# Side-chain swaps in an antibody Fv against a HIT domain-containing protein

The target is a HIT domain-containing protein from Micrococcales.

Target sequence: MTECTLCAGNARPESALPPRERVRVTEHWRVIAHRSALPGWMLVFPRRHVESLADLTEGEAAELGAVLRAGTRALVDAVGADRSYVMQFSEGIRHLHFSLVPRMADLPADRRGAKIGAYNAQDTPLGEEERDRIALSLRSRWP

Starting Fv: VH: QVQLVQSGAEVKKPGASVKVSCKAFGYIFIFHSIHWVRQAPGQGLEWVGWIYLVGGTTNYAQKFQGRVTMTRDTSISTAYMELSRLRSDDTAVYYCARRRNSRRTGFIWGQGTMVTVSS VL: DIQMTQSPSSVSASVGDRVTIACRASESISNYLNWYQQRPGKAPQLLIYAASTLQSGVPSRFSGSGSGTDFTLTINSLQPEDFATYYCQQGKDMAMTFGGGTKLEIK

Predicted complex (target, then binder):
Amino acid sequence: MTECTLCAGNARPESALPPRERVRVTEHWRVIAHRSALPGWMLVFPRRHVESLADLTEGEAAELGAVLRAGTRALVDAVGADRSYVMQFSEGIRHLHFSLVPRMADLPADRRGAKIGAYNAQDTPLGEEERDRIALSLRSRWP
Amino acid sequence: QVQLVQSGAEVKKPGASVKVSCKAFGYIFIFHSIHWVRQAPGQGLEWVGWIYLVGGTTNYAQKFQGRVTMTRDTSISTAYMELSRLRSDDTAVYYCARRRNSRRTGFIWGQGTMVTVSS
Amino acid sequence: DIQMTQSPSSVSASVGDRVTIACRASESISNYLNWYQQRPGKAPQLLIYAASTLQSGVPSRFSGSGSGTDFTLTINSLQPEDFATYYCQQGKDMAMTFGGGTKLEIK
Repeated sequence: MTECTLCAGNARPESALPPRERVRVTEHWRVIAHRSALPGWMLVFPRRHVESLADLTEGEAAELGAVLRAGTRALVDAVGADRSYVMQFSEGIRHLHFSLVPRMADLPADRRGAKIGAYNAQDTPLGEEERDRIALSLRSRWP
Repeated sequence: QVQLVQSGAEVKKPGASVKVSCKAFGYIFIFHSIHWVRQAPGQGLEWVGWIYLVGGTTNYAQKFQGRVTMTRDTSISTAYMELSRLRSDDTAVYYCARRRNSRRTGFIWGQGTMVTVSS
Repeated sequence: DIQMTQSPSSVSASVGDRVTIACRASESISNYLNWYQQRPGKAPQLLIYAASTLQSGVPSRFSGSGSGTDFTLTINSLQPEDFATYYCQQGKDMAMTFGGGTKLEIK
């Protein structure tokens, strides 16, 4: 059985995680700075291994809206985003996860909407040191 | 405090090229795009173009298509504008600028770089 | 491209006067309109963003109004330091488009 990398991170004490792996940890959710070329791209996922929105507990579901709202606030305040995109596919990694993506005012037209994925597919992702800096900035502005 | 510091004045002959630099301080450089604006002596402000620092995507004003190239070196937090096939009406102060916040309002400006094109 | 028309191109006025500068966009830009002050040899300095919001540190004698296509910068009780060139700029589009400028000169 292939181990879930998100579960492996969730099993570690929060104090053992690097900044990029703990932008925010709540009762039910963990937020990380995604390995992306686009600075500020976050993943938001339950601490429990869940593969569908339909399988969230009431507590998990109740907390999700607040987490997405707070994460979007952090994108506006720390990254300078105009707004956010929220996307959920969970195709490669079956552990349910949302992308919370900074929609920058100057975002190039060929990278908007569904095309935003090109930053993860075609461009060189940010290194660990830069992801940590971004994560700390997001964490500091998290309400 | 956010600051953009530009390279020094340049004197060029017609037909030459010029490359102006813009070094950023006080913020995470790759979060924001860099815009370039010029101002000929006694004239108004004219947008030249823009570079999105992630991936290096550019958008140039139609007037400058084919003559301008905008690049960046993220390792030194520096953006560049190169203008080729210079002519006398390219004489201007060239500014770099960054949006001040997440909304599409207001910019923080570099100090400007005078480029003089004369024979 | 959105065209920005600014008037007048110059104004002569005295210290203490009230001055009004107009800016018109070729299409609606909502409230995405900025006003800048530029002194000779200096980069433009932001005065007002979002049509009517004063930038931090800008004196209250400056005010902006308008929405859509028609905008106004008003300077009440001119001071010696206010004699400069003023530009409007639309912030709706990715391209920065400026008005032609208004040179405010001492009478």

All structures and changes in binding described here are predictions, not measurements.

## H:S102T

The first mutant adds a methyl group to H:Ser102 in CDR-H3, which only grazes the target's Asp82 and Ala105. (H: and L: mark the heavy and light chains, target residues have no prefix, and each chain is numbered sequentially.)

With H:S102T, the predicted association with the target seems to deteriorate, so the starting Fv remains the reference, our best design so far. The mutant cannot be placed reliably, and the serine's faint contacts do not explain the loss.

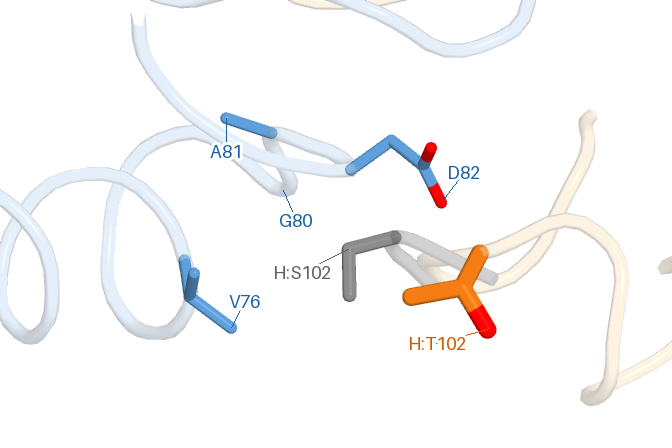
H:S102T near Gly80, Ala81 and Asp82, with the old side chain in gray, the new one in orange and target residues in blue. In every panel, a dashed line is a polar contact in that particular model; some don't hold up in repeat predictions, and the text doesn't count them.

## L:M94T

In CDR-L3, L:Met94 brushes Asp106, Leu107 and Arg112. Given a threonine here, the model would expect improved binding, and L:M94T is carried forward in the reference.

L:Thr94 rests against Asp106. A short, polar side chain probably makes a better neighbor for that carboxylate than a long, flexible methionine that gains little from its reach.

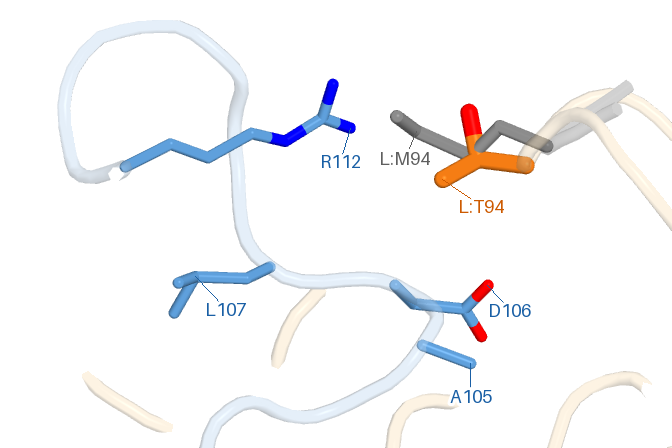
L:M94T alongside Asp106, Leu107 and Arg112.

## L:T94H

Next, histidine replaces that threonine beside Asp106. The prediction classes L:T94H as affinity-lowering, and the reference keeps threonine.

The histidine touches Asp106 and Pro108 and hydrogen-bonds to Arg112 and the Leu107 backbone, while H:Val54 picks up Ala37. These added contacts do not account for a loss. Fitting and desolvating the ring may cost more than they return.

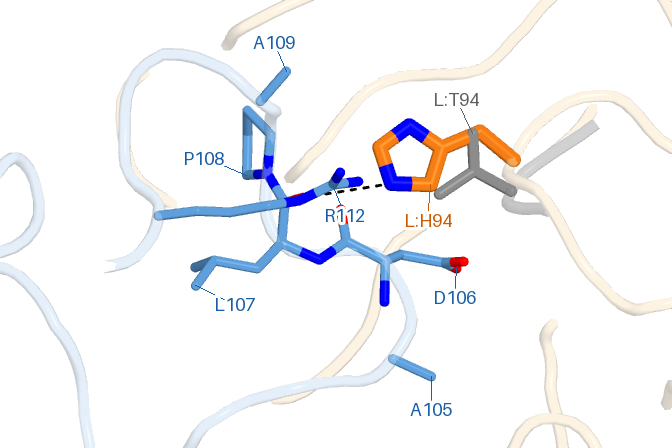
L:T94H with Asp106, Leu107, Pro108 and Arg112.

## H:S33R

H:Ser33 in CDR-H1 sits against Asp106 and hydrogen-bonds to it. On this prediction, swapping it for arginine would make binding much weaker, so the serine stays.

No dependable binding mode emerges. Arginine can pair well with aspartate, but where a serine already reaches its partner, there is probably no room for so long a side chain.

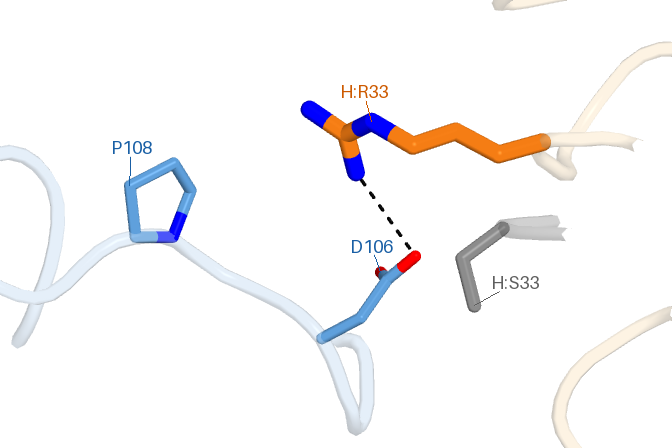
H:S33R beside Asp106 and Pro108.

## H:H35K

H:His35 supplies another hydrogen bond to Asp106, and this mutant puts lysine in its place. Compared with the reference, H:H35K is predicted to roughly preserve affinity, and it is not adopted.

The lysine forms a salt bridge with Asp106, and H:Val54 again gains Ala37. The charge pairing may be offset by the cost of stripping water from the amine and ordering a flexible chain.

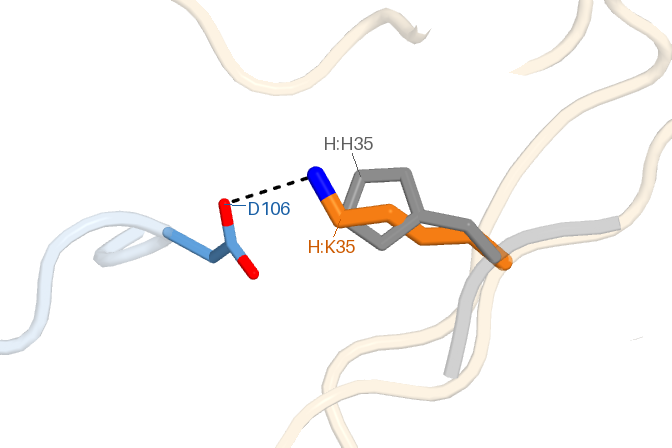
H:H35K next to Asp106.

## H:R99L

H:Arg99 in CDR-H3 lies against Ala105 and makes a salt bridge with Asp106. Here leucine is under evaluation, and the resulting Fv is modelled as a far looser binder than the reference. The arginine is retained.

The mutant's position on the target is uncertain. Leucine offers aliphatic surface but no charge, which points to the lost salt bridge as the likely cause.

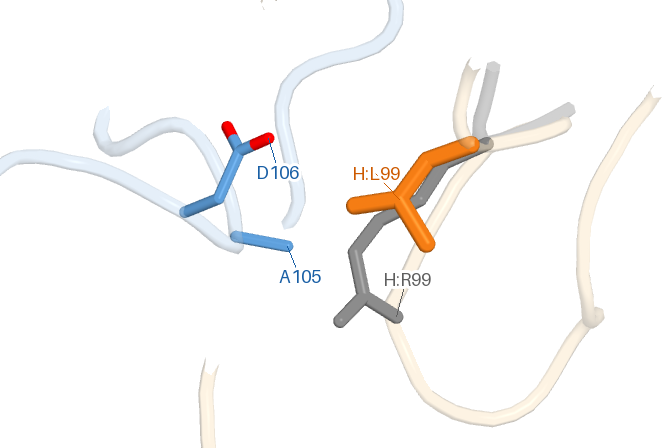
H:R99L with Ala105 and Asp106.

## H:N101Y

Further along CDR-H3, tyrosine replaces H:Asn101, which contacts Gly80. With H:N101Y, the computed association seems to deteriorate sharply, and the reference stands.

There is no trustworthy complex to inspect. Glycine lets a partner come close to the target's backbone, and I suspect an aromatic ring is too large for that approach.

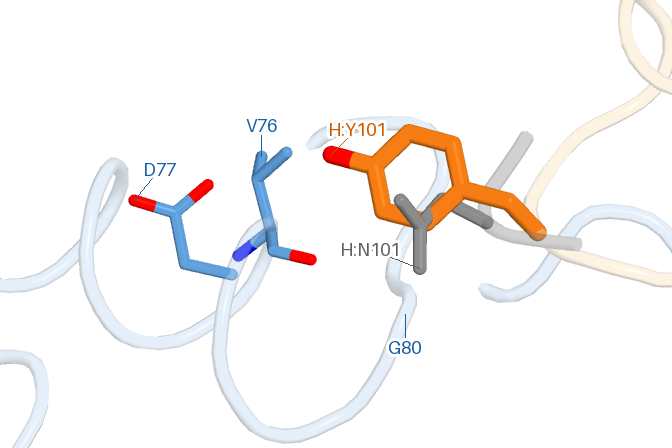
H:N101Y near Val76, Asp77 and Gly80.

## H:H32L

In the reference, H:His32 of CDR-H1 hydrogen-bonds to the backbone of Val79. Given H:H32L, the model would expect greatly diminished binding, so histidine is kept.

The mutant does not settle into a clear orientation. A leucine side chain cannot hydrogen-bond, so it may leave that backbone group covered but without a partner.

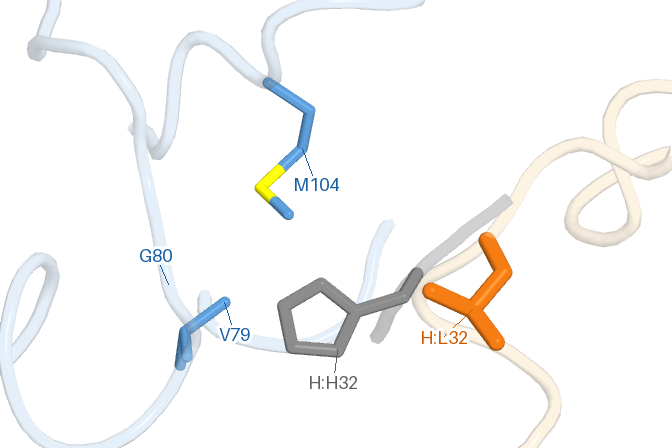
H:H32L with Val79, Gly80 and Met104.

## H:R99Y

Back at H:Arg99, tyrosine now replaces the side chain that touches Ala105 and pairs with Asp106. H:R99Y comes out of the calculation as strongly affinity-lowering and is set aside.

Its contacts cannot be assigned with confidence. Apparently a large side chain with a hydrogen-bond donor is not enough, which again suggests a need for arginine's charge and geometry.

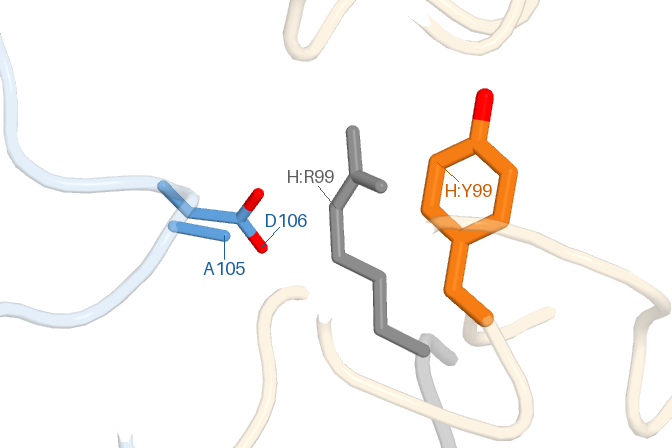
H:R99Y beside Ala105 and Asp106.

## H:R103L

H:Arg103 in CDR-H3 makes a salt bridge and a backbone hydrogen bond with Asp82 and touches Ala105, but it also lies near the like-charged Arg83. On this prediction, leucine here would make binding weaker, leaving the reference unchanged.

H:Leu103 keeps only the Ala105 contact. The interactions with Asp82 appear to be worth more than any relief from repulsion by Arg83.

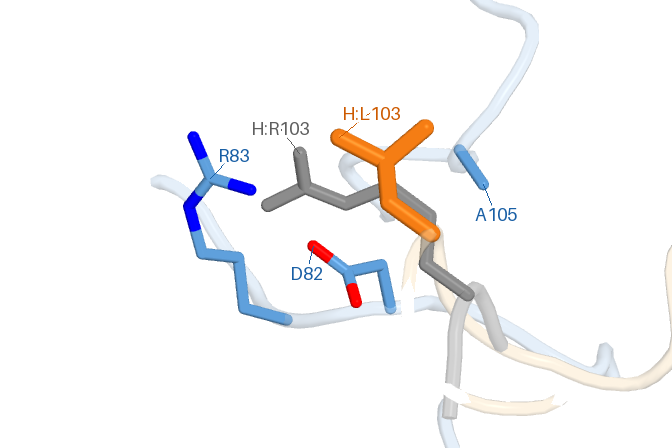
H:R103L among Asp82, Arg83 and Ala105.

## L:T94R

This swap puts a positive charge where L:Thr94 meets Asp106. Relative to the reference, L:T94R is predicted to reduce affinity severely, and threonine stays.

No convincing arrangement is found. Arginine may crowd the side chains already around Asp106, or be repelled by Arg112. With methionine, histidine and arginine all ranking below threonine, the simplest reading is that this position prefers something small.

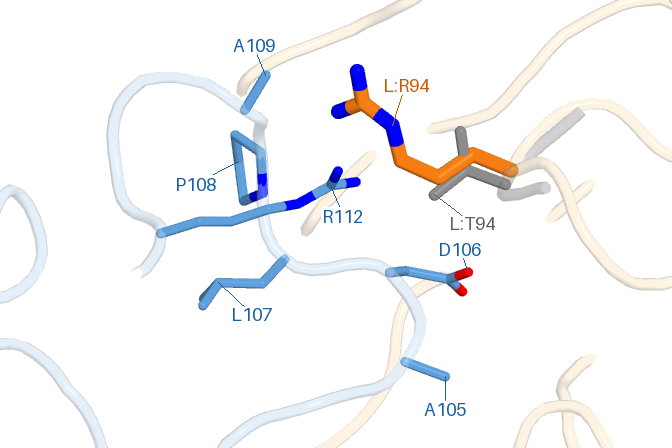
L:T94R near Asp106, Pro108 and Arg112.

## H:F31I

H:Phe31 in CDR-H1 lies on a hydrophobic patch formed by Pro39, Val79 and Ile134. The swap being tested is to isoleucine, and the result is a tighter predicted binder than the reference. H:F31I joins L:M94T in the new reference.

H:Ile31 keeps Pro39 and Val79 but gives up Ile134. Elsewhere, H:Val54 gains Ala37 and H:Ser102 loses Asp82. The contacts alone do not explain the gain, since the Ala37 contact also appears in mutants that fare no better. Perhaps the smaller hydrophobe lets the loop seat more comfortably.

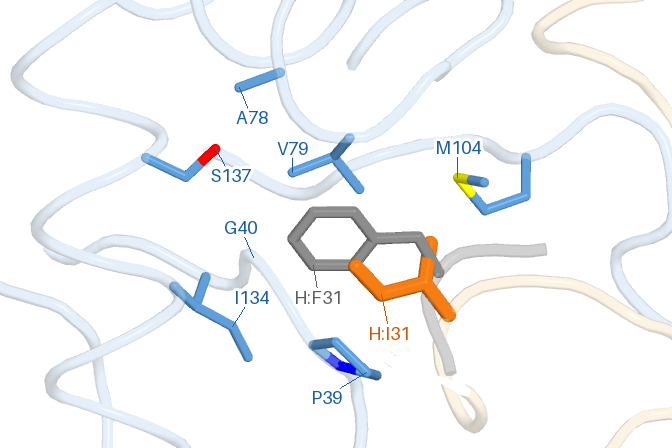
H:F31I with Pro39, Val79 and Ile134.

## H:V54I

H:Val54 in CDR-H2 now nestles against Ala37, Pro39 and Tyr119, and isoleucine extends it by one carbon. With H:V54I, the modelled association seems to weaken, so valine is retained.

The isoleucine keeps those neighbors and reaches Leu38 too, so no lost contact explains the result. Valine may already fill the available space.

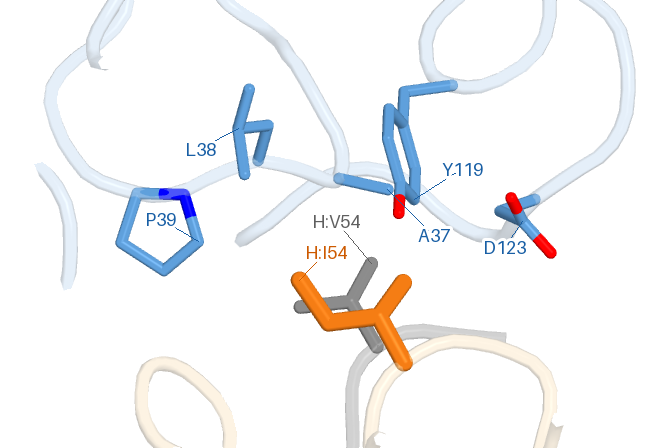
H:V54I beside Ala37, Leu38, Pro39 and Tyr119.

## H:Y52K

In the same loop, H:Tyr52 spans Asp106, Leu107, Pro108 and Tyr119. Given lysine instead, the model would expect much poorer binding, and the swap is dropped.

The mutant has no reliable placement of its own. Lysine could in principle pair with Asp106, but a thin, charged chain is probably a poor substitute for a broad ring on this largely nonpolar surface.

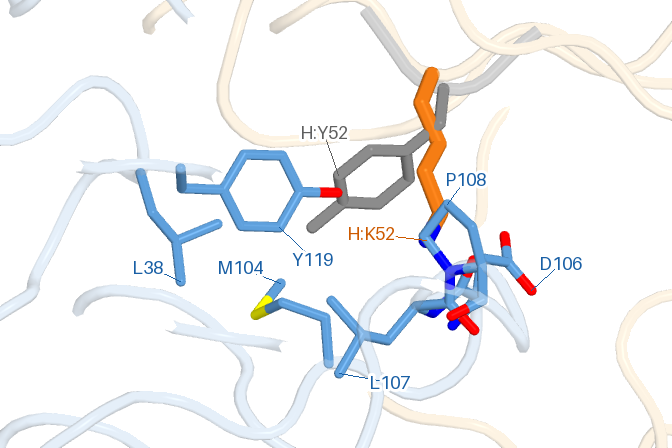
H:Y52K laid onto the reference's pose, with Asp106, Leu107, Pro108 and Tyr119.

## H:R99N

Asparagine is tried next for H:Arg99, which in this reference leans on both Ala105 and its salt-bridge partner Asp106. H:R99N is classed by the prediction as strongly affinity-lowering, and arginine remains.

Again the complex is poorly defined. Aliphatic, aromatic and small polar replacements all fall far behind, and each lacks the long, cationic side chain that presumably secures Asp106.

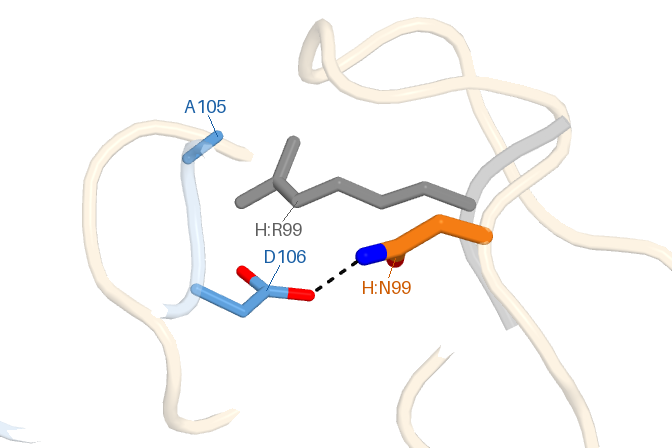
H:R99N next to Ala105 and Asp106.

## H:W50Y

H:Trp50 in CDR-H2 rests on Pro108, and this mutant exchanges its indole for a phenol. On this prediction, H:W50Y would make binding stronger, and it enters the reference alongside H:F31I/L:M94T.

H:Tyr50 contacts Asp106 instead of Pro108 and hydrogen-bonds to the aspartate's backbone. L:Thr94 also gains a hydrogen bond to Asp106. The benefit plausibly comes from this fuller polar network, while H:Tyr52 and H:Thr57 still cover Pro108.

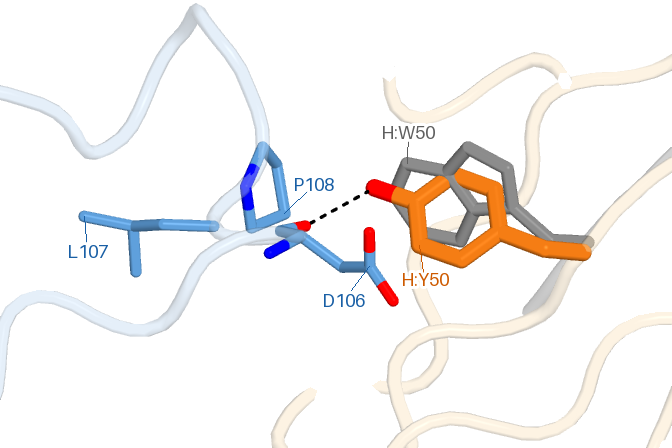
H:W50Y with Asp106, Leu107 and Pro108.

## H:I28Y

H:Ile28 in CDR-H1 meets a target helix at Arg133 and Ile134. Compared with the reference, a tyrosine here is predicted to reduce affinity, so isoleucine is kept.

The tyrosine leaves both residues and merely skims Ser137. H:Ile30 also loses Pro39, and L:Thr94 loses its hydrogen bond to Asp106. The ring may fit the helix poorly enough to shift the wider interface.

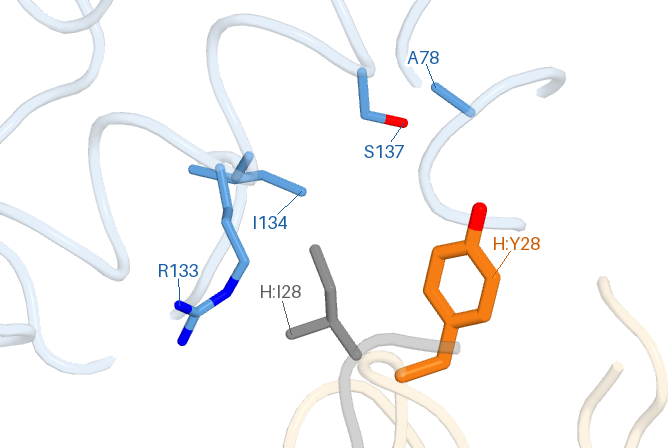
H:I28Y near Arg133, Ile134 and Ser137.

## H:F31I/H:W50Y/L:M94T

The best design overall carries these three swaps. It is predicted to bind far better than the starting Fv, and its interface is modelled with confidence.

Final Fv: VH: QVQLVQSGAEVKKPGASVKVSCKAFGYIFIIHSIHWVRQAPGQGLEWVGYIYLVGGTTNYAQKFQGRVTMTRDTSISTAYMELSRLRSDDTAVYYCARRRNSRRTGFIWGQGTMVTVSS VL: DIQMTQSPSSVSASVGDRVTIACRASESISNYLNWYQQRPGKAPQLLIYAASTLQSGVPSRFSGSGSGTDFTLTINSLQPEDFATYYCQQGKDTAMTFGGGTKLEIK

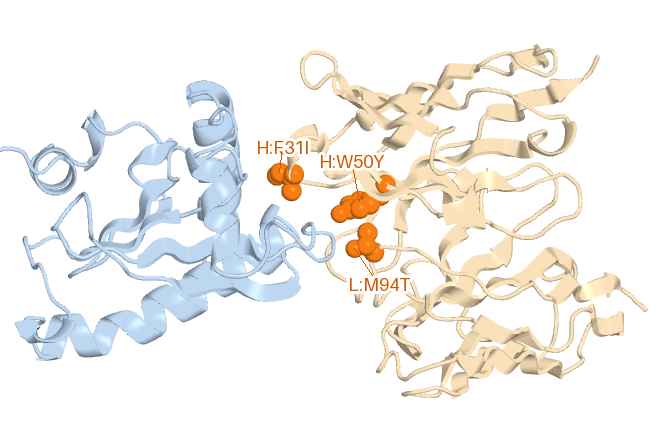
The whole final complex, with the target in pale blue, the Fv in pale orange and the side chains of H:F31I/H:W50Y/L:M94T as orange spheres.

Above all, the predictions favor a closely fitted polar surround for the loop residue Asp106. H:Arg99 supplies the charge, while H:Ser33, H:His35, H:Tyr50 and L:Thr94 supply hydrogen bonds. Small hydroxyl-bearing residues do best at H:33 and L:94, tyrosine outranks tryptophan at H:50, and lysine is tolerated at H:35. Next to this network, an aromatic H:Tyr52 is preferred against Leu107, Pro108 and Tyr119.

Around Pro39, Val79 and Ile134, the models favor compact, branched hydrophobes: H:Ile28, H:Ile31 and H:Val54, accompanied by the untested H:Ile30. Along the stretch from Val79 to Asp82, they favor keeping the polar H:His32, H:Asn101 and H:Ser102, with H:Arg103 paired to Asp82.

The predictions argue against removing either salt-bridging arginine, forcing further arginines in beside Asp106, or enlarging side chains that already fit. Even when a larger residue adds contacts, as at L:94 and H:54, its expected binding can be weaker.